# A minibinder on the strand edge of an acyl-CoA thioesterase

The starting design is a 69-residue minibinder that sits along a β-strand of an acyl-CoA thioesterase from Natrarchaeobius chitinivorans. All structures and binding effects described here are computed, and none has been measured.

Target sequence: MTSYNYETEIQTRYRDIDAMNHVNNAVYASYLEAARLEYFRDVVGERLERTDTVIVRLAIDYTAPIELDQDVLVALGVDNIGESSITMEYEIRADGDVAATARTVQAIRDDDDGTSTSVPEHWQEQIACHEIDYDSELE

Starting binder: GRTPPELEIVYLKGDPGSSSIPDVIDAFYRLVVLDVFRFFPDVEEATITYVDENGNEQRFVFRREDVPQ

Folding the sequences together gives this model.
Amino acid sequence: MTSYNYETEIQTRYRDIDAMNHVNNAVYASYLEAARLEYFRDVVGERLERTDTVIVRLAIDYTAPIELDQDVLVALGVDNIGESSITMEYEIRADGDVAATARTVQAIRDDDDGTSTSVPEHWQEQIACHEIDYDSELE
Amino acid sequence: GRTPPELEIVYLKGDPGSSSIPDVIDAFYRLVVLDVFRFFPDVEEATITYVDENGNEQRFVFRREDVPQ
């Protein structure tokens, strides 16, 4: 079930553009990262970049190129919370049209021994509250 | 598991861009695979999979022993 319950605008940069005047394929991952950081800041109240999380899986389905002058928006949400991982789904839109869909799995690492640690309970609570609030607004 | 498996870390499908496949794979190696190797010392191999517009699949396997340290 793909329920994108958070959206954020991404500012494209001239340096993102390849020789064919399109956003470089690898830069799409940077857009996902920026959106993920904003989600955690707004929904969880957490600065994800100051945590010990690591992307352990990334999937991108490229649907259409993105050009410099288009307005880029990333829609995203949490699909699943495992014991020590969070799975998120994304849709990158350019001028309202789908440019890519994506999925990440991030793991929370214990910084002392390189093993995984549990997803903080308050993260889970804030994510769930956001989903409930979002679903209530759709009624 | 107990033993870290080979990880398919990156899966890319389609080709909306213009970069050559080797350039794209190198970029995702630097963006994702290196972090996995740095943060999970038990991971020995990581894979990037690319599926082109015709459904043809290519796999690129990276080994920890090949990472410049």

Binder residues 8 to 13 run beside target residues 57 to 62, joined to them by backbone hydrogen bonds. The binder loop that follows reaches target Asp18, Met20 and Asn24. From the binder's helix, Phe28 rests between the target's strand and helix, while Phe39 and the adjacent loop residue Phe40 cover target Val54 and Arg109.

## The binder helix and the loop beyond it

The first variant is Leu31Ile, at a helical residue that only grazes target Ala26 and Ala29. Predicted affinity is essentially unchanged. Isoleucine makes the same glancing contact, so the branching of this side chain seems to matter little.

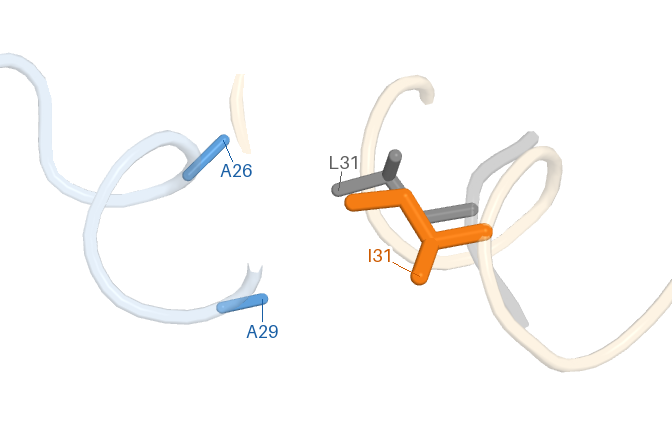
Leu31Ile beside target Ala26 and Ala29, with the old side chain gray, the new one orange and target residues blue. These views use one predicted model apiece and draw its polar contacts as dashes; the text goes by what most predictions agree on, which may be fewer bonds.

Asp35Pro replaces a helical aspartate that brushes target Val54. By the model, binding is about as likely as before. Proline brushes Val54 too, and although it often disrupts helices, it carries no evident cost here.

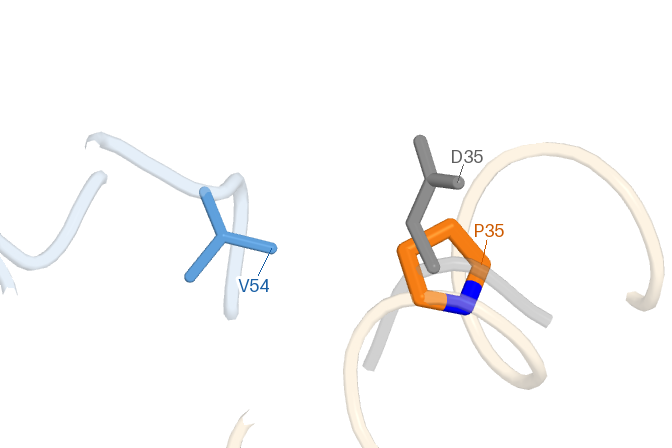
Asp35Pro near target Val54.

Just past the helix, Pro41Thr changes a loop residue in faint contact with target Gly114. The expected effect on affinity is negligible. Threonine finds no lasting partner, while binder Asp35 settles against target Val54. The starting design remains the current lead.

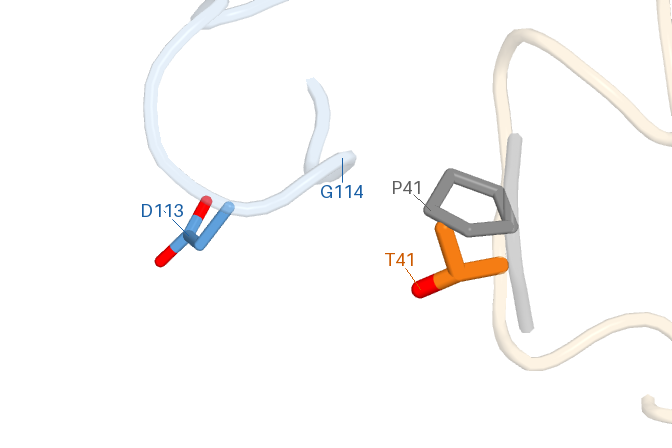
Pro41Thr with target Asp113 and Gly114.

## The paired strands

Binder Leu12 lies against target Ile60 and Tyr62, and Leu12Gln puts an amide in its place. This is expected to reduce affinity sharply. The model cannot place the binder with confidence, so there are no new contacts to interpret. Plausibly, a polar group is a poor cover for this hydrophobic patch.

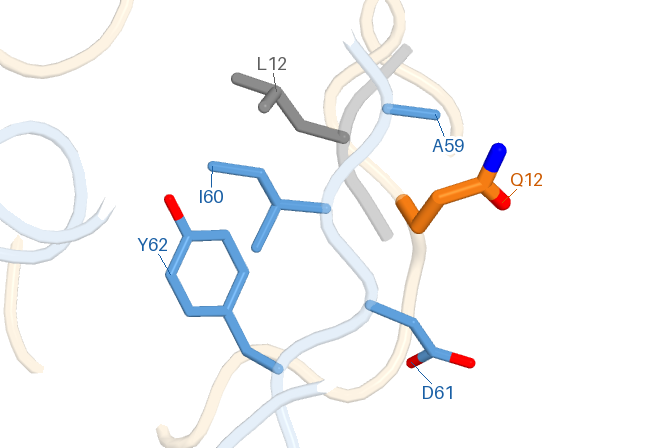
Leu12Gln with target Ala59, Ile60, Asp61 and Tyr62.

Ile9Val trims a methyl group from a binder residue whose backbone hydrogen-bonds to target Leu58. The mutation is expected to enhance affinity, and this variant becomes the current lead. Valine keeps the same backbone bond, so the contacts do not explain the gain. A smaller β-branched residue may simply fit the pairing more comfortably.

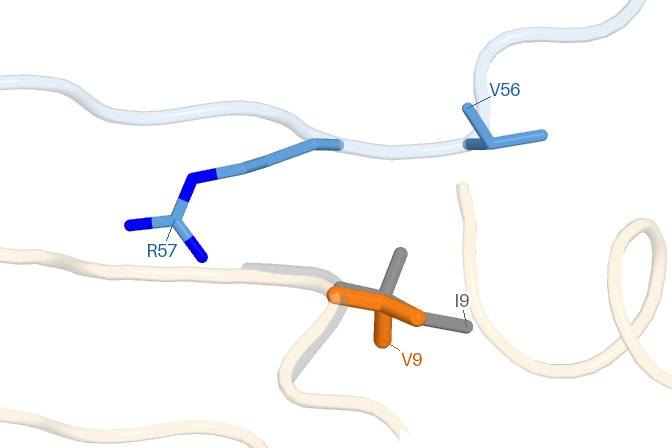
Ile9Val near target Val56 and Arg57.

On this Val9 background, Leu12Arg brings a positive charge to the contact with target Ile60 and Tyr62. The variant is far less likely to bind, by the model. Arginine forms a salt bridge with target Asp61 and a backbone bond with Tyr62, but the binder shifts. Its Glu8 now pairs with target Leu58 and its Val10 with Ile60, while its Tyr11 leaves Leu58 and Ala59 for Tyr62. The salt bridge apparently cannot repay the loss of leucine's packing and the original strand register.

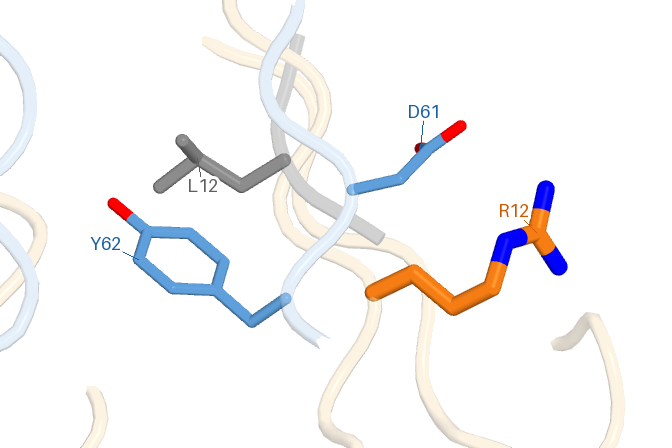
Leu12Arg with target Asp61 and Tyr62, the old binder superimposed on the new pose.

Leu12Met offers the same two target residues a flexible, unbranched hydrophobic chain. It is expected to reduce affinity, though less severely than glutamine or arginine. Methionine still covers Ile60 and Tyr62, and binder Ser19 gains a hydrogen bond to the backbone of target Asn25. Hydrophobicity seems to preserve the contact, with leucine's compact shape probably giving the better fit.

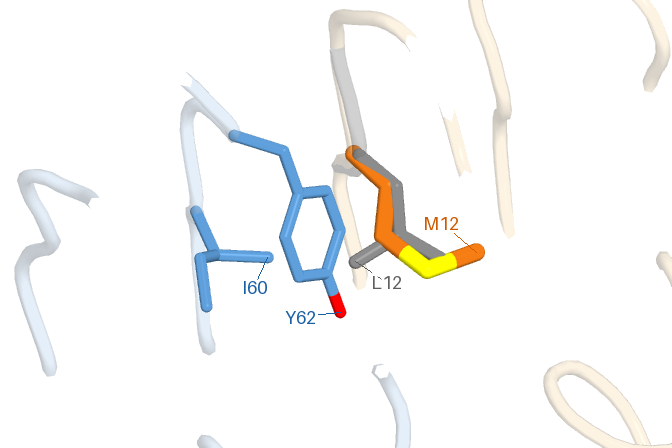
Leu12Met against target Ile60 and Tyr62.

## Where the strand turns into a loop

In the current lead, the backbone of binder Pro16 hydrogen-bonds to target Asn25. Pro16Trp installs a large aromatic ring there, and predicted affinity falls steeply. Tryptophan leans on target Asn25 and Tyr62, and binder Phe39 and Phe40 gain contacts with target Arg109. However, the bond at position 16 disappears, along with binder Ser18's bond to target Asp18, Leu12's contact with Ile60 and Glu8's backbone bond to Arg57. Proline probably holds the loop in a shape that supports its neighbours.

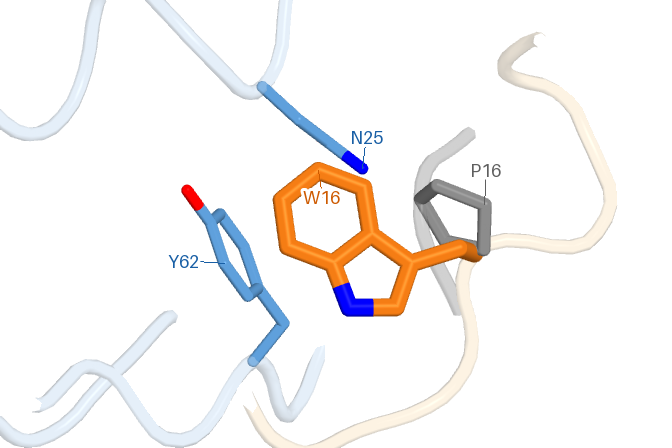
Pro16Trp with target Asn25 and Tyr62.

Lys13Ile alters a binder residue that pairs through its backbone with target Ile60 and Tyr62 and lies against Asp61. By the model, this variant is less likely to bind. Isoleucine retains all these contacts, so the likely difference is electrostatic: lysine complements the acidic Asp61, and a hydrocarbon cannot.

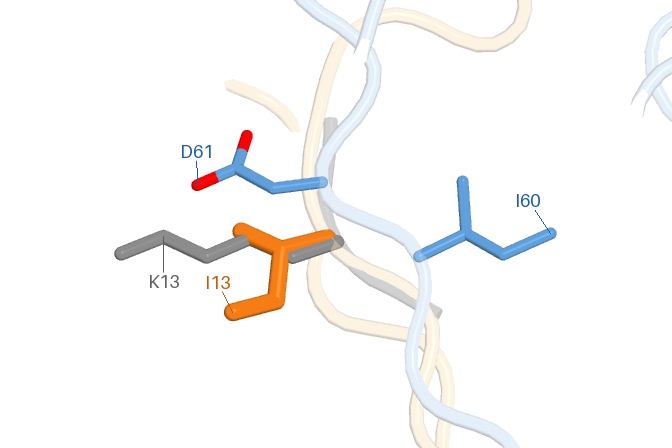
Lys13Ile beside target Ile60 and Asp61.

Asp15Asn removes the charge from a binder loop residue whose backbone bonds to target Asn25. Affinity is expected to stay about the same. Asparagine keeps that bond, suggesting that the main chain matters more here than the charge. The current lead still carries only Ile9Val.

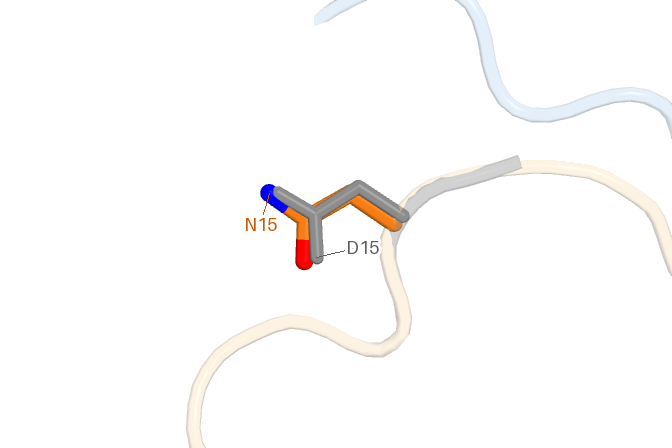
Asp15Asn, with no target residue near enough to be drawn.

## Along the strand and its flanks

At the end of the binder helix, Phe39 rests on target Val54 and Arg109. Phe39Leu is expected to reduce affinity. Leucine reaches both residues, but presumably offers less surface, and it lacks an aromatic face to lay against the arginine.

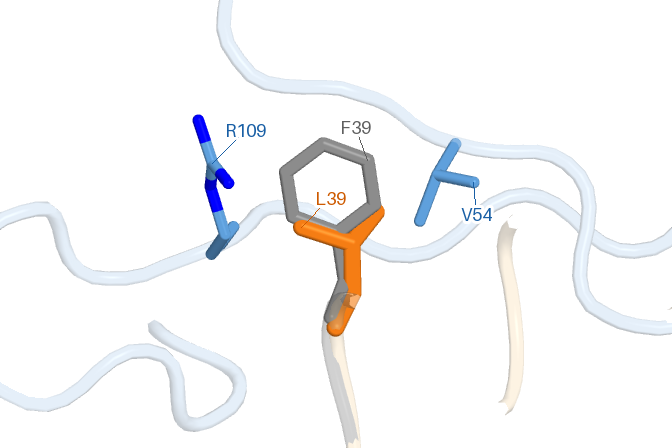
Phe39Leu against target Val54 and Arg109.

Leu12Ser puts a small hydroxyl side chain where leucine meets target Ile60 and Tyr62. The model makes binding much less likely. Serine hydrogen-bonds to target Asp61 and the pose moves. Binder Ala27 and Val32 pick up contacts with target Ala26 and Ile55, but binder Glu8 loses its hold on Arg57, and Tyr11 its backbone bond to Leu58. Together, the variants at position 12 suggest that hydrophobic packing there keeps the strand in place.

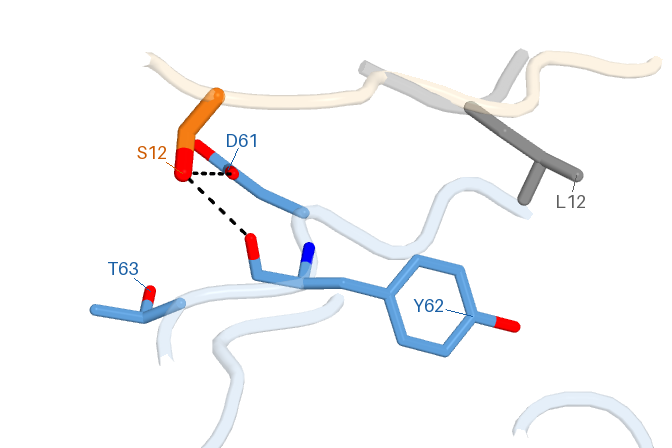
Leu12Ser with target Asp61, Tyr62 and Thr63, the old binder superimposed on the new pose.

Val9Lys introduces a long, charged side chain at the binder residue that pairs with target Leu58. A large drop in affinity is predicted. Lysine only skims Arg57 and Leu58, and the backbone bond is gone. Binder Glu8 releases Arg57 and Leu12 leaves Ile60, despite new target contacts from binder Ala27 and Val32. Repulsion from Arg57 may contribute, as may the loss of the strand-favoring branching that valine and isoleucine share.

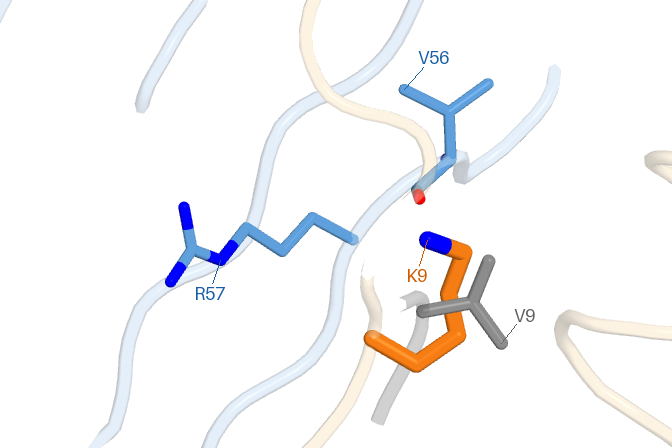
Val9Lys near target Val56 and Arg57.

Ser19Asn enlarges a binder loop residue that hydrogen-bonds to target Asn24. The variant is about as likely to bind as the current lead, by the model. Asparagine gives up the bond and sits loosely by Asn24 and Asn25, so that bond appears dispensable.

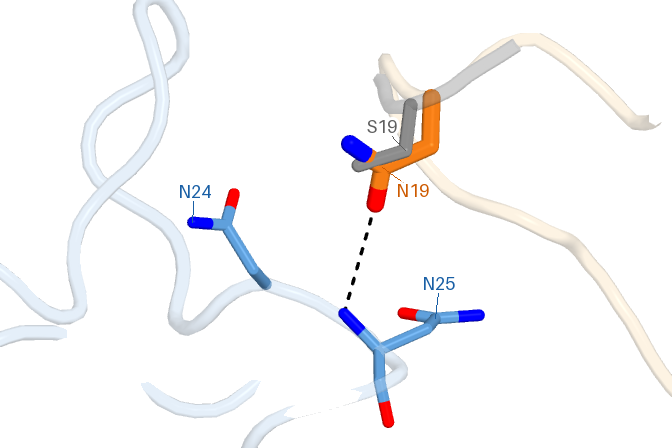
Ser19Asn beside target Asn24 and Asn25.

Binder Glu8 holds target Arg57 through both a salt bridge and a backbone hydrogen bond. Glu8Phe is expected to reduce affinity greatly. Phenylalanine keeps neither interaction and makes only slight contact with Arg57 and Leu58. The charge pair probably fastens this end of the strand.

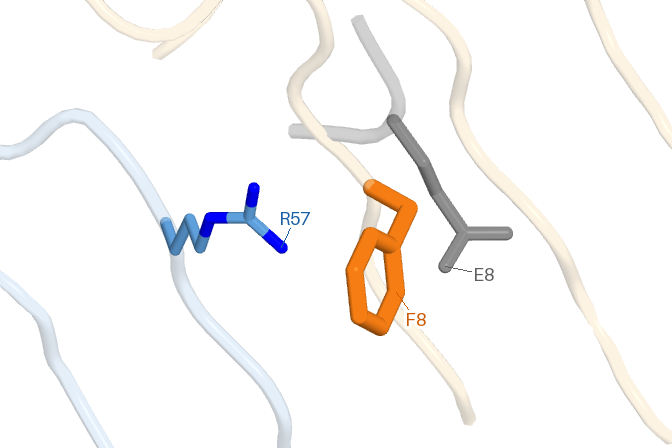
Glu8Phe next to target Arg57.

## The helix face and the turn

Val32Tyr places an aromatic ring on the binder helix, where valine contacts target Leu58. By the model, this variant is more likely to bind, and it becomes the current lead, carrying Ile9Val/Val32Tyr. Tyrosine keeps Leu58 and extends to target Ala29 and Ile55. It seems to fill a hydrophobic space between the target's helix and strand that valine is too short to span.

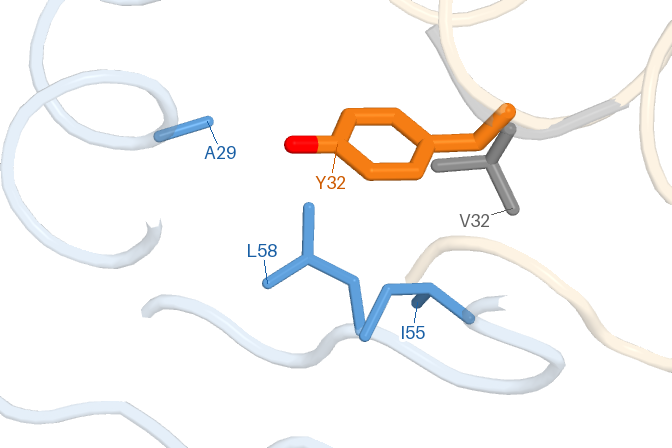
Val32Tyr among target Ala29, Ile55 and Leu58.

Tyr32Ser keeps a hydroxyl but removes the ring that meets those same target residues. Affinity is expected to fall. Serine is left with a marginal contact to Leu58, which supports the idea that this position benefits from reach and nonpolar surface.

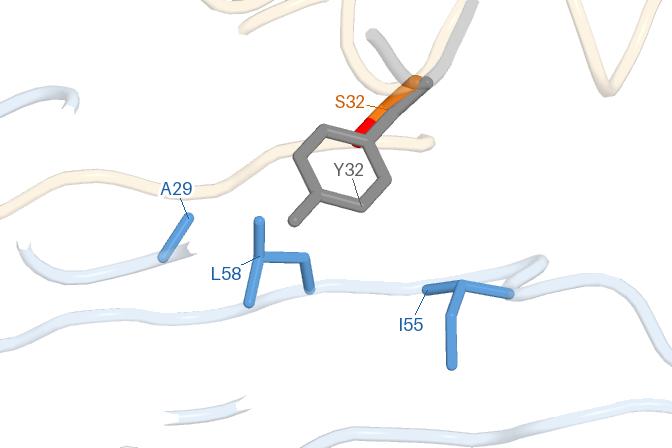
Tyr32Ser with target Ala29, Ile55 and Leu58.

Gly14Ala adds a methyl group just after the binder strand, where glycine lightly touches target Tyr62. The variant is far less likely to bind, by the model. Alanine touches Tyr62 just as lightly, but binder Asp15 and Pro16 lose their backbone bonds to target Asn25, and binder Ser18 loses its bond to target Asp18. The turn probably needs a backbone conformation that glycine adopts easily and alanine does not.

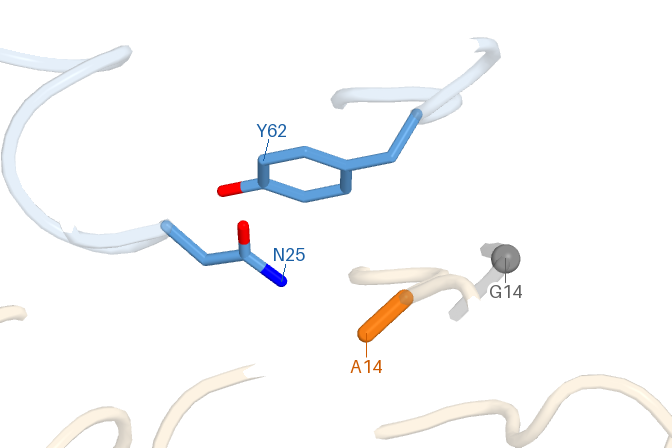
Gly14Ala near target Asn25 and Tyr62.

## The complex as a whole

The best design overall is Ile9Val/Val32Tyr. It is expected to bind much more strongly than the starting design, and its interface is modelled with confidence.

Final binder: GRTPPELEVVYLKGDPGSSSIPDVIDAFYRLYVLDVFRFFPDVEEATITYVDENGNEQRFVFRREDVPQ

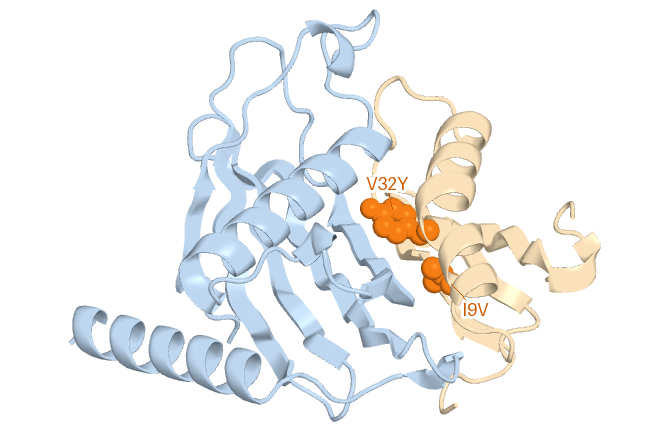
The final complex, with the target pale blue, the binder pale orange and the side chains that differ from the start as orange spheres.

## What this target wants

The predictions favor a binder strand paired in register with target Leu58, Ile60 and Tyr62, through the backbone of binder residues 9, 11 and 13. Along it they favor an acid at position 8 for target Arg57, a small β-branched valine at 9, leucine at 12 for Ile60 and Tyr62, and lysine at 13 beside Asp61. Glycine at 14 and proline at 16 appear to set the loop against target Asn25.

On the helix, the predictions favor aromatic side chains: tyrosine at 32 for target Ala29, Ile55 and Leu58, and phenylalanine at 39 for Val54 and Arg109. Binder Tyr11, Phe28 and Phe40 also form part of the modelled interface, but are not varied here. Positions 15, 19, 31, 35 and 41 each tolerate the one mutation tried, without a predicted gain.

The predictions argue against polar or charged residues at binder position 12, lysine at 9, a small polar residue at 32, hydrophobic replacements for the charges at 8 and 13, and added bulk at 14 or 16. On this target, a new contact is unlikely to help if it costs the strand pairing or the shape of the turn.